The target, a bacterial HPr family phosphocarrier protein: MSELRAEVEVINKLGLHARAAGLLVKRAQEFKDAELHLSKDGYEVNGKSIMGVLTLAAAKGEKVLIRTSGNQAKELLDAMCKLFAAKFNEPE

The starting design, an 84-residue minibinder: SEEKKRRIAETLAEAADVIEEHALGINPVAVKVARKIAQFLKENDSVTPEDVERIIRKNAGDDKVVAGQFIRIFGSLYKKVENE

The predicted pose of the binder on its target:
């Protein structure tokens, strides 16, 4: 019932630009029994919405708060943290 | 500069392509707007914020939600690249 949280840092050079945002949304949508919200500087977006994630526009060095809820909240949180840590599969 | 104008156009075009891909089959208004932005950027070497807003308003019709989302996304991206 309660929300899970993690704070991550954007470490890829290009940040949450279009390709990274698309990858994030596609991955998040695989978890149908969870909700995902991302926030930066007090501005929150739906992490399953490409339009939402693109408006967040998180850059390298910025911190993003990840919030998940629902039956798959832990799995989704883990997947999101891994994606940020992996630099969205970008070489730099 | 000419190089910055190119980077702006490339950044906006990438965003338009990603939006189209994710909106296809879900939000036809968003697909239409994204396609028109991408088309403009393919046909023109540079873009102004006024160009982008005009294209968005023309193609979103009465869908204020889609129009507002595009204006926010593309306005933010434009400023980000312009201020690099």
């Amino acid at each position: 019932m309660s929300e899970l949280r993690a704070e991550v840092e954007v470490i890829n050079k290009l940040g949450l630009h279009a390709r990274a945002a698309g990858l994030l949304v596609k991955r998040a949508q695989e978890f149908k029994d969870a909700e995902l919200h991302l926030s930066k500087d007090g501005y929150e977006v739906n992490g399953k919405s490409i339009m939402g994630v693109l408006t967040l526009a998180a850059a390298k060095g910025e911190k993003v708060l990840i919030r998940t809820s629902g039956n798959q909240a832990k799995e989704l949180l883990d997947a999101m943290c891994k994606l940020f840590a992996a630099k969205f599969n970008e070489p730099e | 500069s000419e190089e910055k104008k190119r980077r702006i156009a490339e950044t906006l075009a990438e965003a338009a392509d990603v939006i189209e891909e994710h909106a296809l089959g879900i939000n036809p208004v968003a697909v239409k707007v994204a396609r028109k932005i991408a088309q403009f950027l393919k046909e023109n070497d540079s873009v102004t914020p006024e160009d982008v807003e005009r294209i968005i308003r023309k193609n979103a019709g009465d869908d204020k939600v889609v129009a507002g989302q595009f204006i926010r996304i593309f306005g933010s991206l434009y400023k980000k690249v312009e201020n690099e």

The site is mostly helical and largely nonpolar. From the binder's helix 1, Glu14, Val18, Ile19 and His22 together cover target Ala18, Gly22, Val25, Ile50, Met51 and Leu54. From its helix 4, Gln69, Phe70 and Ile73 gather around target Met51, while Arg72 reaches target Tyr43 and Thr55.

All structures and binding outcomes here are computed, and none is measured. Each variant is built on and compared with the template, the best design so far. Residues belong to the binder unless marked as the target's.

## Variant 1

Is binding lost with A23E/K79R? No, the prediction is a gain.

In helix 1, Ala23 has no steady contact, whereas Glu23 lies against target Ile50, probably thanks to its longer side chain. Nearby, Glu21 gains a salt bridge to target Lys26, which His22 now touches too. Position 79 stays off the target, so Glu23 is the likelier contributor. Both edits enter the template.

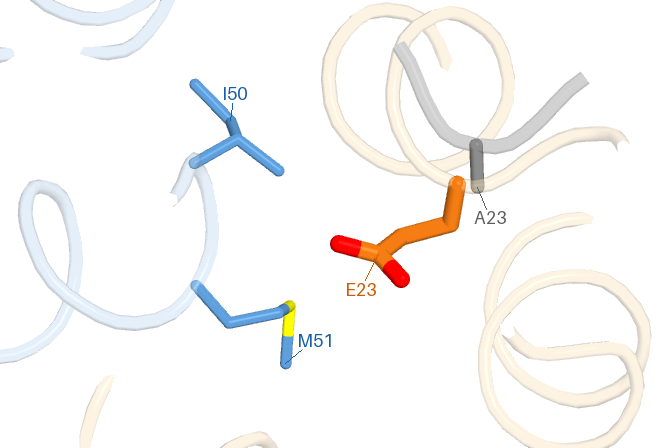
A23E beside target Ile50 and Met51, with the old side chain gray, the new one orange and target residues blue. Throughout, dashed lines are the polar contacts of just the one model drawn; the description keeps to bonds found in a majority of the models.

## Variant 2

Is E23K/F70W a gain, a loss or neutral for binding? A large predicted loss.

Lys23 gives up target Ile50, and the Glu21 salt bridge disappears. Trp70 still meets target Met51, but Ile73 no longer does. The charge reversal, the bulkier ring or both may be responsible.

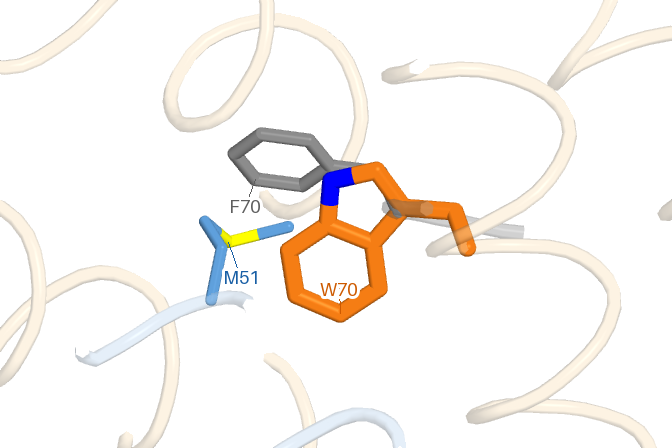
F70W beside target Met51.

## Variant 3

Would you expect E14D/E23G to loosen the binder's hold? Yes, the modelled hold loosens greatly.

The shorter Asp14 only grazes target Ala18, and Gly23 has no side chain to offer target Ile50. The Glu21 salt bridge is lost again. Glycine may also destabilize helix 1.

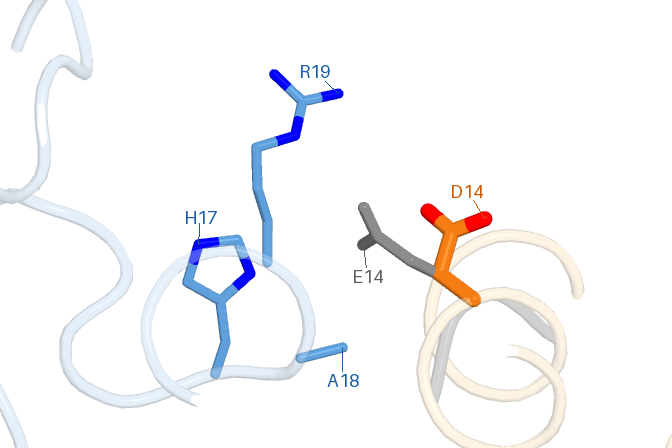
E14D near target His17, Ala18 and Arg19.

## Variant 4

Does binding suffer with V18Q/H22I/F70V? Yes, predicted binding falls sharply.

In the template, Val18 and His22 both rest on target Ile50, and Phe70 on target Met51. The variant cannot be placed reliably, so its contacts are unknown. Putting a polar group on a nonpolar patch while removing two rings plausibly spoils the fit.

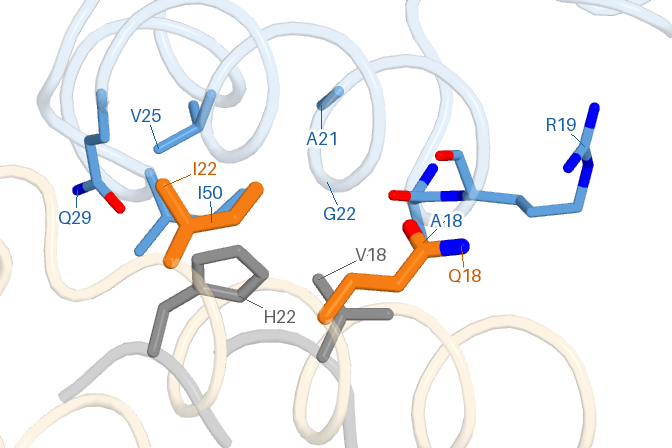
H22I and V18Q, laid onto the template's pose, near target Ala18, Gly22, Val25 and Ile50.

## Variant 5

How would you label H22R/R72Y/I73R: gain, loss or neutral? The computed result is a heavy loss.

No dependable pose emerges. Ile73 normally sits against target Met51, Leu54 and Thr55, where burying an arginine would probably be costly. Arg22 might also repel target Lys26, but the edits' effects cannot be separated.

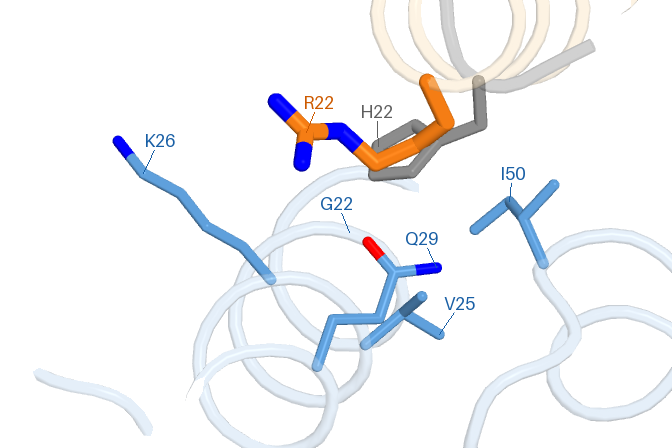
H22R near target Gly22, Val25, Lys26 and Ile50.

## Variant 6

Is binding lost with E14R/E21Q/E23D? Yes, it is predicted to decline steeply.

The pose is uncertain, leaving only chemistry as a guide. Gln21 cannot form a salt bridge with target Lys26, Asp23 may fall short of target Ile50, and Arg14 could bring like charge toward target Arg19.

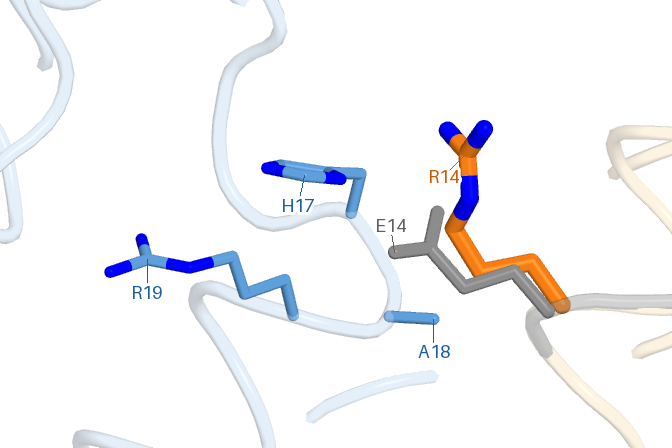
E14R near target His17, Ala18 and Arg19.

## Variant 7

Would you expect E14M/E21D/H22M to weaken the hold? Yes, the predicted hold is far weaker.

Met22 keeps the partners of His22, but Met14 leaves target Ala18 and Asp21 scarcely reaches target Lys26. The salt bridge seems to need glutamate's length as well as its charge.

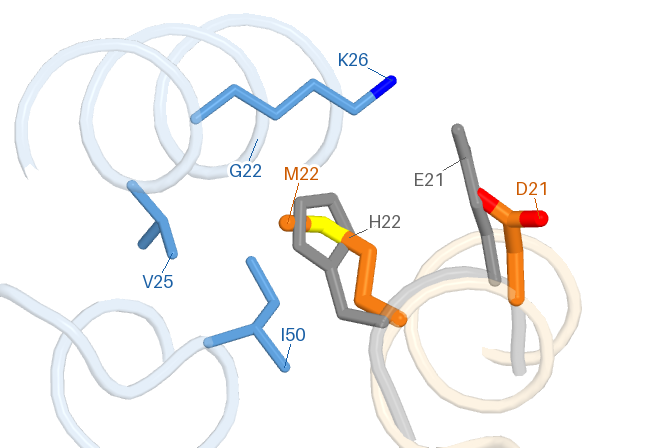
H22M and E21D near target Gly22, Val25, Lys26 and Ile50.

## Variant 8

Is E14Q/I73V/K80R a gain, a loss or neutral? A predicted loss.

Arg80 adds a hydrogen bond to the backbone of target Ala57. However, the smaller Val73 loses target Thr55, and Gln14 only brushes target Ala18. The new bond apparently fails to make up for thinner packing.

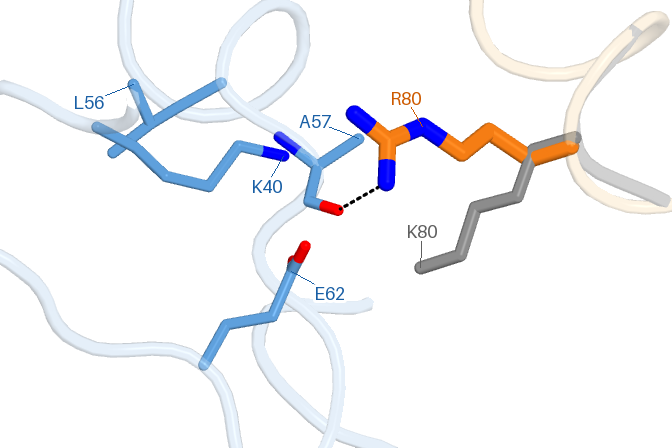
K80R, with the old binder laid onto the new pose, near target Lys40, Leu56, Ala57 and Glu62.

## Variant 9

Should E21N/Q69H/S76T loosen the binder's grip? Yes, the modelled grip loosens.

His69 touches target Met51 as Gln69 does, and position 76 stays at the fringe of target Ala57. The clearest change, and the likeliest cause, is that neutral Asn21 drops the salt bridge to target Lys26.

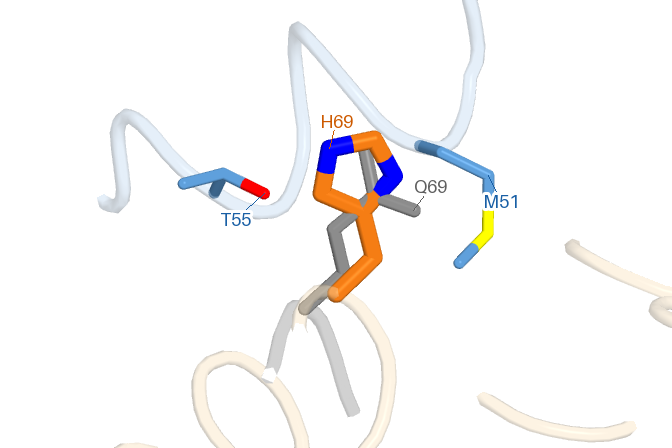
Q69H beside target Met51 and Thr55.

## Variant 10

Does binding decline with E14A/H22N? Yes, predicted binding declines.

Asn22 keeps target Ile50 but loses target Gly22, Val25 and Lys26, suggesting that it is too small for this patch. Ala14 hardly meets target Ala18, and the Glu21 salt bridge goes. A new contact between Leu77 and target His17 does not rescue the variant.

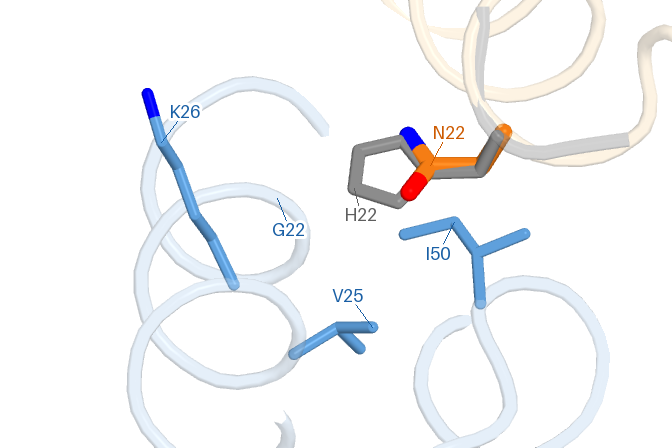
H22N near target Gly22, Val25, Lys26 and Ile50.

## Variant 11

Would you call I19Y/R72Q a gain, a loss or neutral? A large computed loss.

The template's Ile19 fits against target Met51 and Leu54, and Arg72 against target Thr55. Tyrosine may be too bulky at position 19, though without a trustworthy pose this remains a guess.

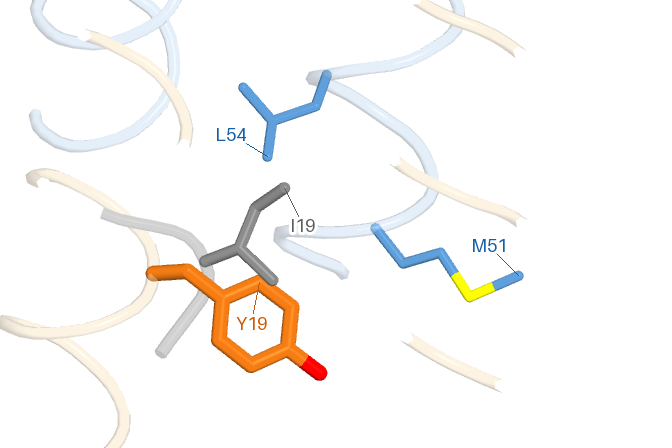
I19Y beside target Met51 and Leu54.

## Variant 12

Would you expect A9K/H22F/E84D to loosen the hold? No, the predicted hold tightens.

Like His22, Phe22 covers target Gly22, Val25, Lys26 and Ile50. A larger, nonpolar ring plausibly suits the flat surface left by the target's glycine. Positions 9 and 84 make no steady contact, although indirect effects are possible. All three edits join the template.

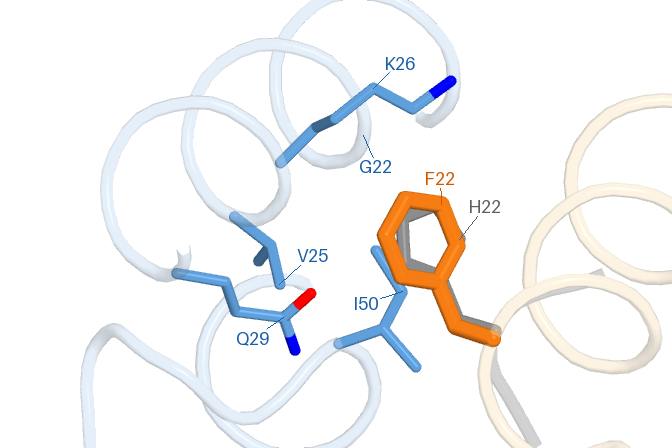
H22F near target Gly22, Val25, Lys26 and Ile50.

## Variant 13

Is binding lost with E23W/K80H? Yes, modelled binding drops a long way.

In this template Glu23 touches target Ile50 and Met51, and so does Trp23, so contact alone may not be enough there. His80 also loses the hydrogen bond that Lys80 now makes to the backbone of target Leu14. Either edit could matter.

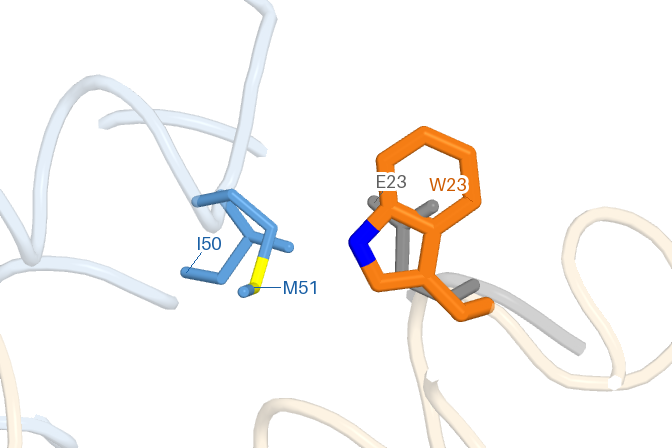
E23W beside target Ile50 and Met51.

## Variant 14

Is V18F/R72E a gain, a loss or neutral? A severe predicted loss.

Phe18 keeps target Ala18 but trades target Ile50 for target Arg19 and Gly22. Glu23 loses target Ile50 too, as if the ring were displacing helix 1. Glu72 reverses a charge and retains target Thr55 while losing target Tyr43.

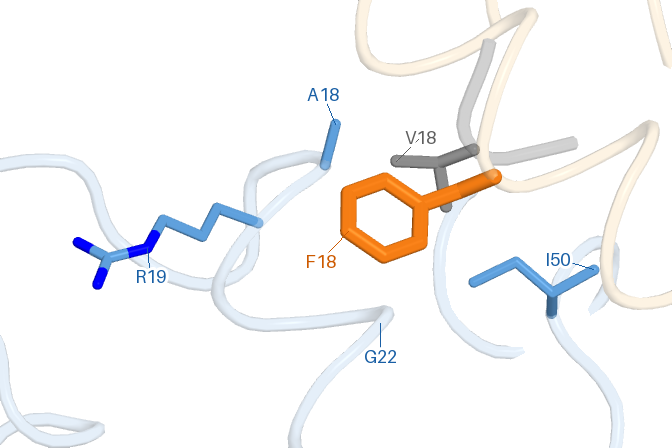
V18F near target Ala18, Arg19, Gly22 and Ile50.

## Variant 15

Would I19L/E21D slacken the binder's hold? Yes, the computed hold is looser.

Leu19 preserves the contacts with target Met51 and Leu54, while Asp21 loses target Lys26. This again points to the acid's reach, though leucine's different branching may contribute.

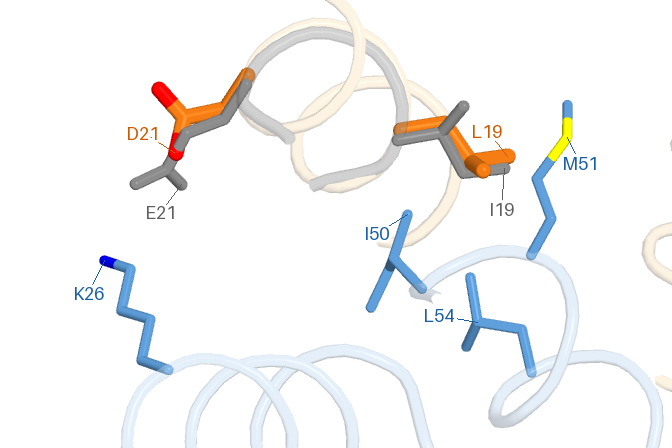
I19L and E21D near target Lys26, Ile50, Met51 and Leu54.

## Variant 16

Does K9I/E23A cost any binding? Yes, the predicted cost is large.

Position 9 remains off the target, while the return to Ala23 removes contact with target Ile50 and Met51. Arg72 gains a hydrogen bond to the backbone of target Thr55, without offsetting the loss. The case for Glu23 grows stronger.

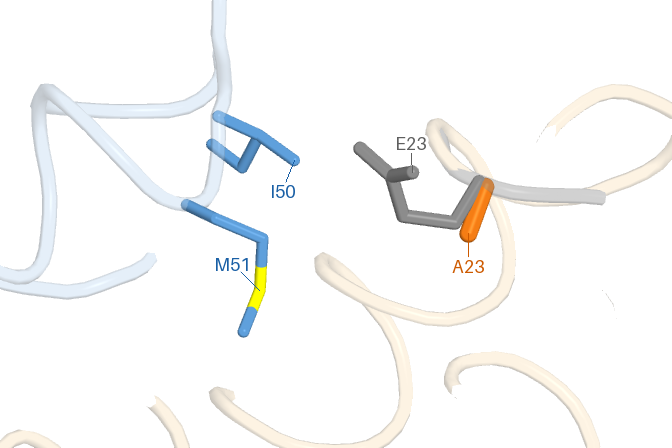
E23A beside target Ile50 and Met51.

## Variant 17

How would you label A30I/L77A: gain, loss or neutral? A predicted gain.

Unlike Ala30, Ile30 reaches from helix 2 to target Met51, probably enclosing that nonpolar side chain more fully. Arg72 gains the backbone hydrogen bond to target Thr55, and Glu23 lets go of target Met51. Position 77 has no steady contact before or after, so its share is unclear. Both edits carry forward.

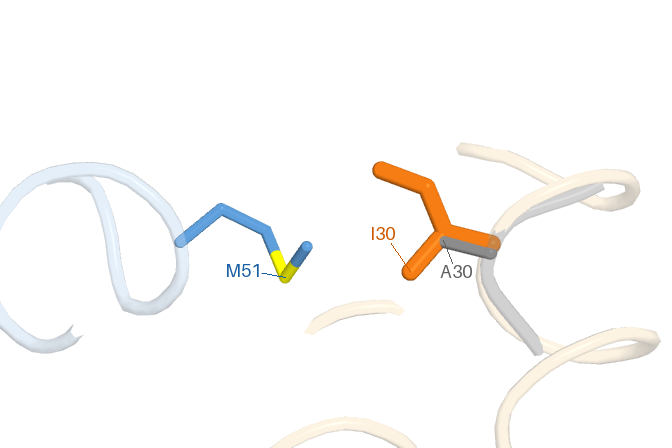
A30I beside target Met51.

## Variant 18

Would you expect V18T/R72Q to loosen the hold? No, the modelled hold is about the same.

Thr18, similar in shape to valine, keeps target Ile50 though not target Ala18. Gln72 reproduces both the packing and the hydrogen bond at target Thr55, suggesting that positive charge is dispensable here. The template stays as it is.

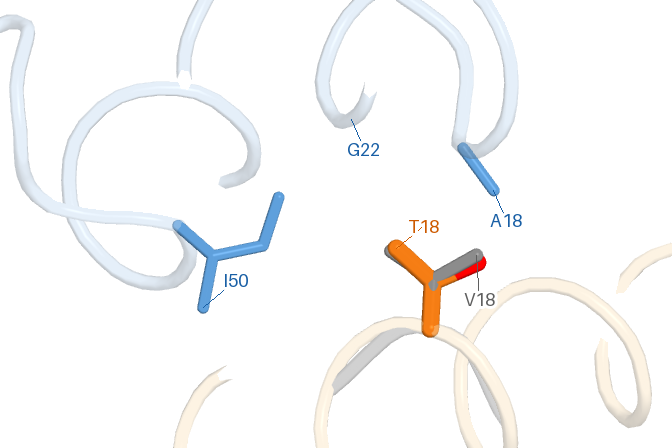
V18T near target Ala18, Gly22 and Ile50.

## Variant 19

Is binding lost with E14Q/R72Y? No, predicted binding is roughly preserved.

Gln14 only skims target Ala18, and Tyr72 rests on target Thr55 without the hydrogen bond. Both weakened interactions appear to be minor. Neither edit is adopted.

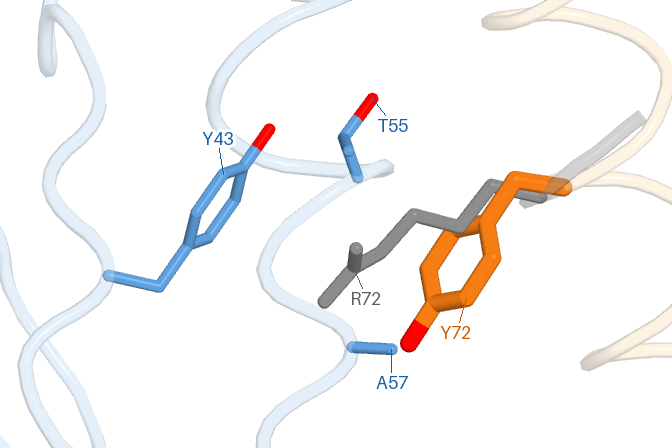
R72Y near target Tyr43, Thr55 and Ala57.

## The resulting design

Variant 17 is the best overall. It carries A9K/H22F/A23E/A30I/L77A/K79R/E84D, has a confidently modelled interface and is predicted to be far better than the start.

Its sequence: SEEKKRRIKETLAEAADVIEEFELGINPVIVKVARKIAQFLKENDSVTPEDVERIIRKNAGDDKVVAGQFIRIFGSAYRKVEND

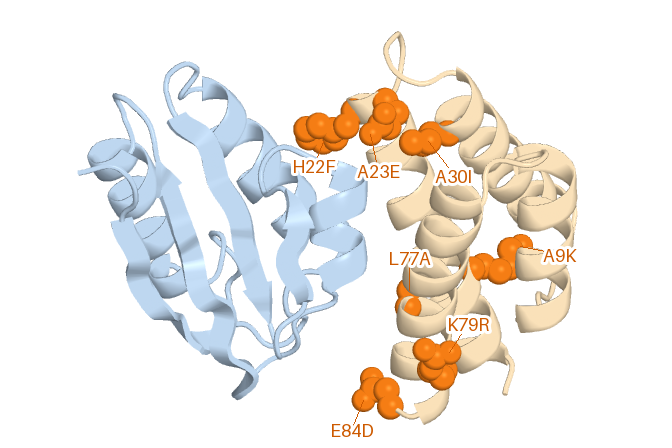
The final complex, with the target pale blue, the binder pale orange and side chains that differ from the start as orange spheres.

The predictions favor close nonpolar packing around target Ile50, Met51 and Leu54. That means a compact, branched residue at position 18, isoleucine at 19, 30 and 73, and phenylalanine at 70, with Phe22 extending the cover over target Gly22 and Val25. They also favor glutamate at 21, long enough to pair with target Lys26, and at 23, against target Ile50. Because edits always come in groups, these preferences are inferred.

The edges look more forgiving, accepting glutamine at 14 and glutamine or tyrosine at 72. The predictions argue against large rings at 18 or 19, a small polar residue or arginine at 22, a smaller or charged residue at 73, and replacing Glu21 or Glu23, even with aspartate.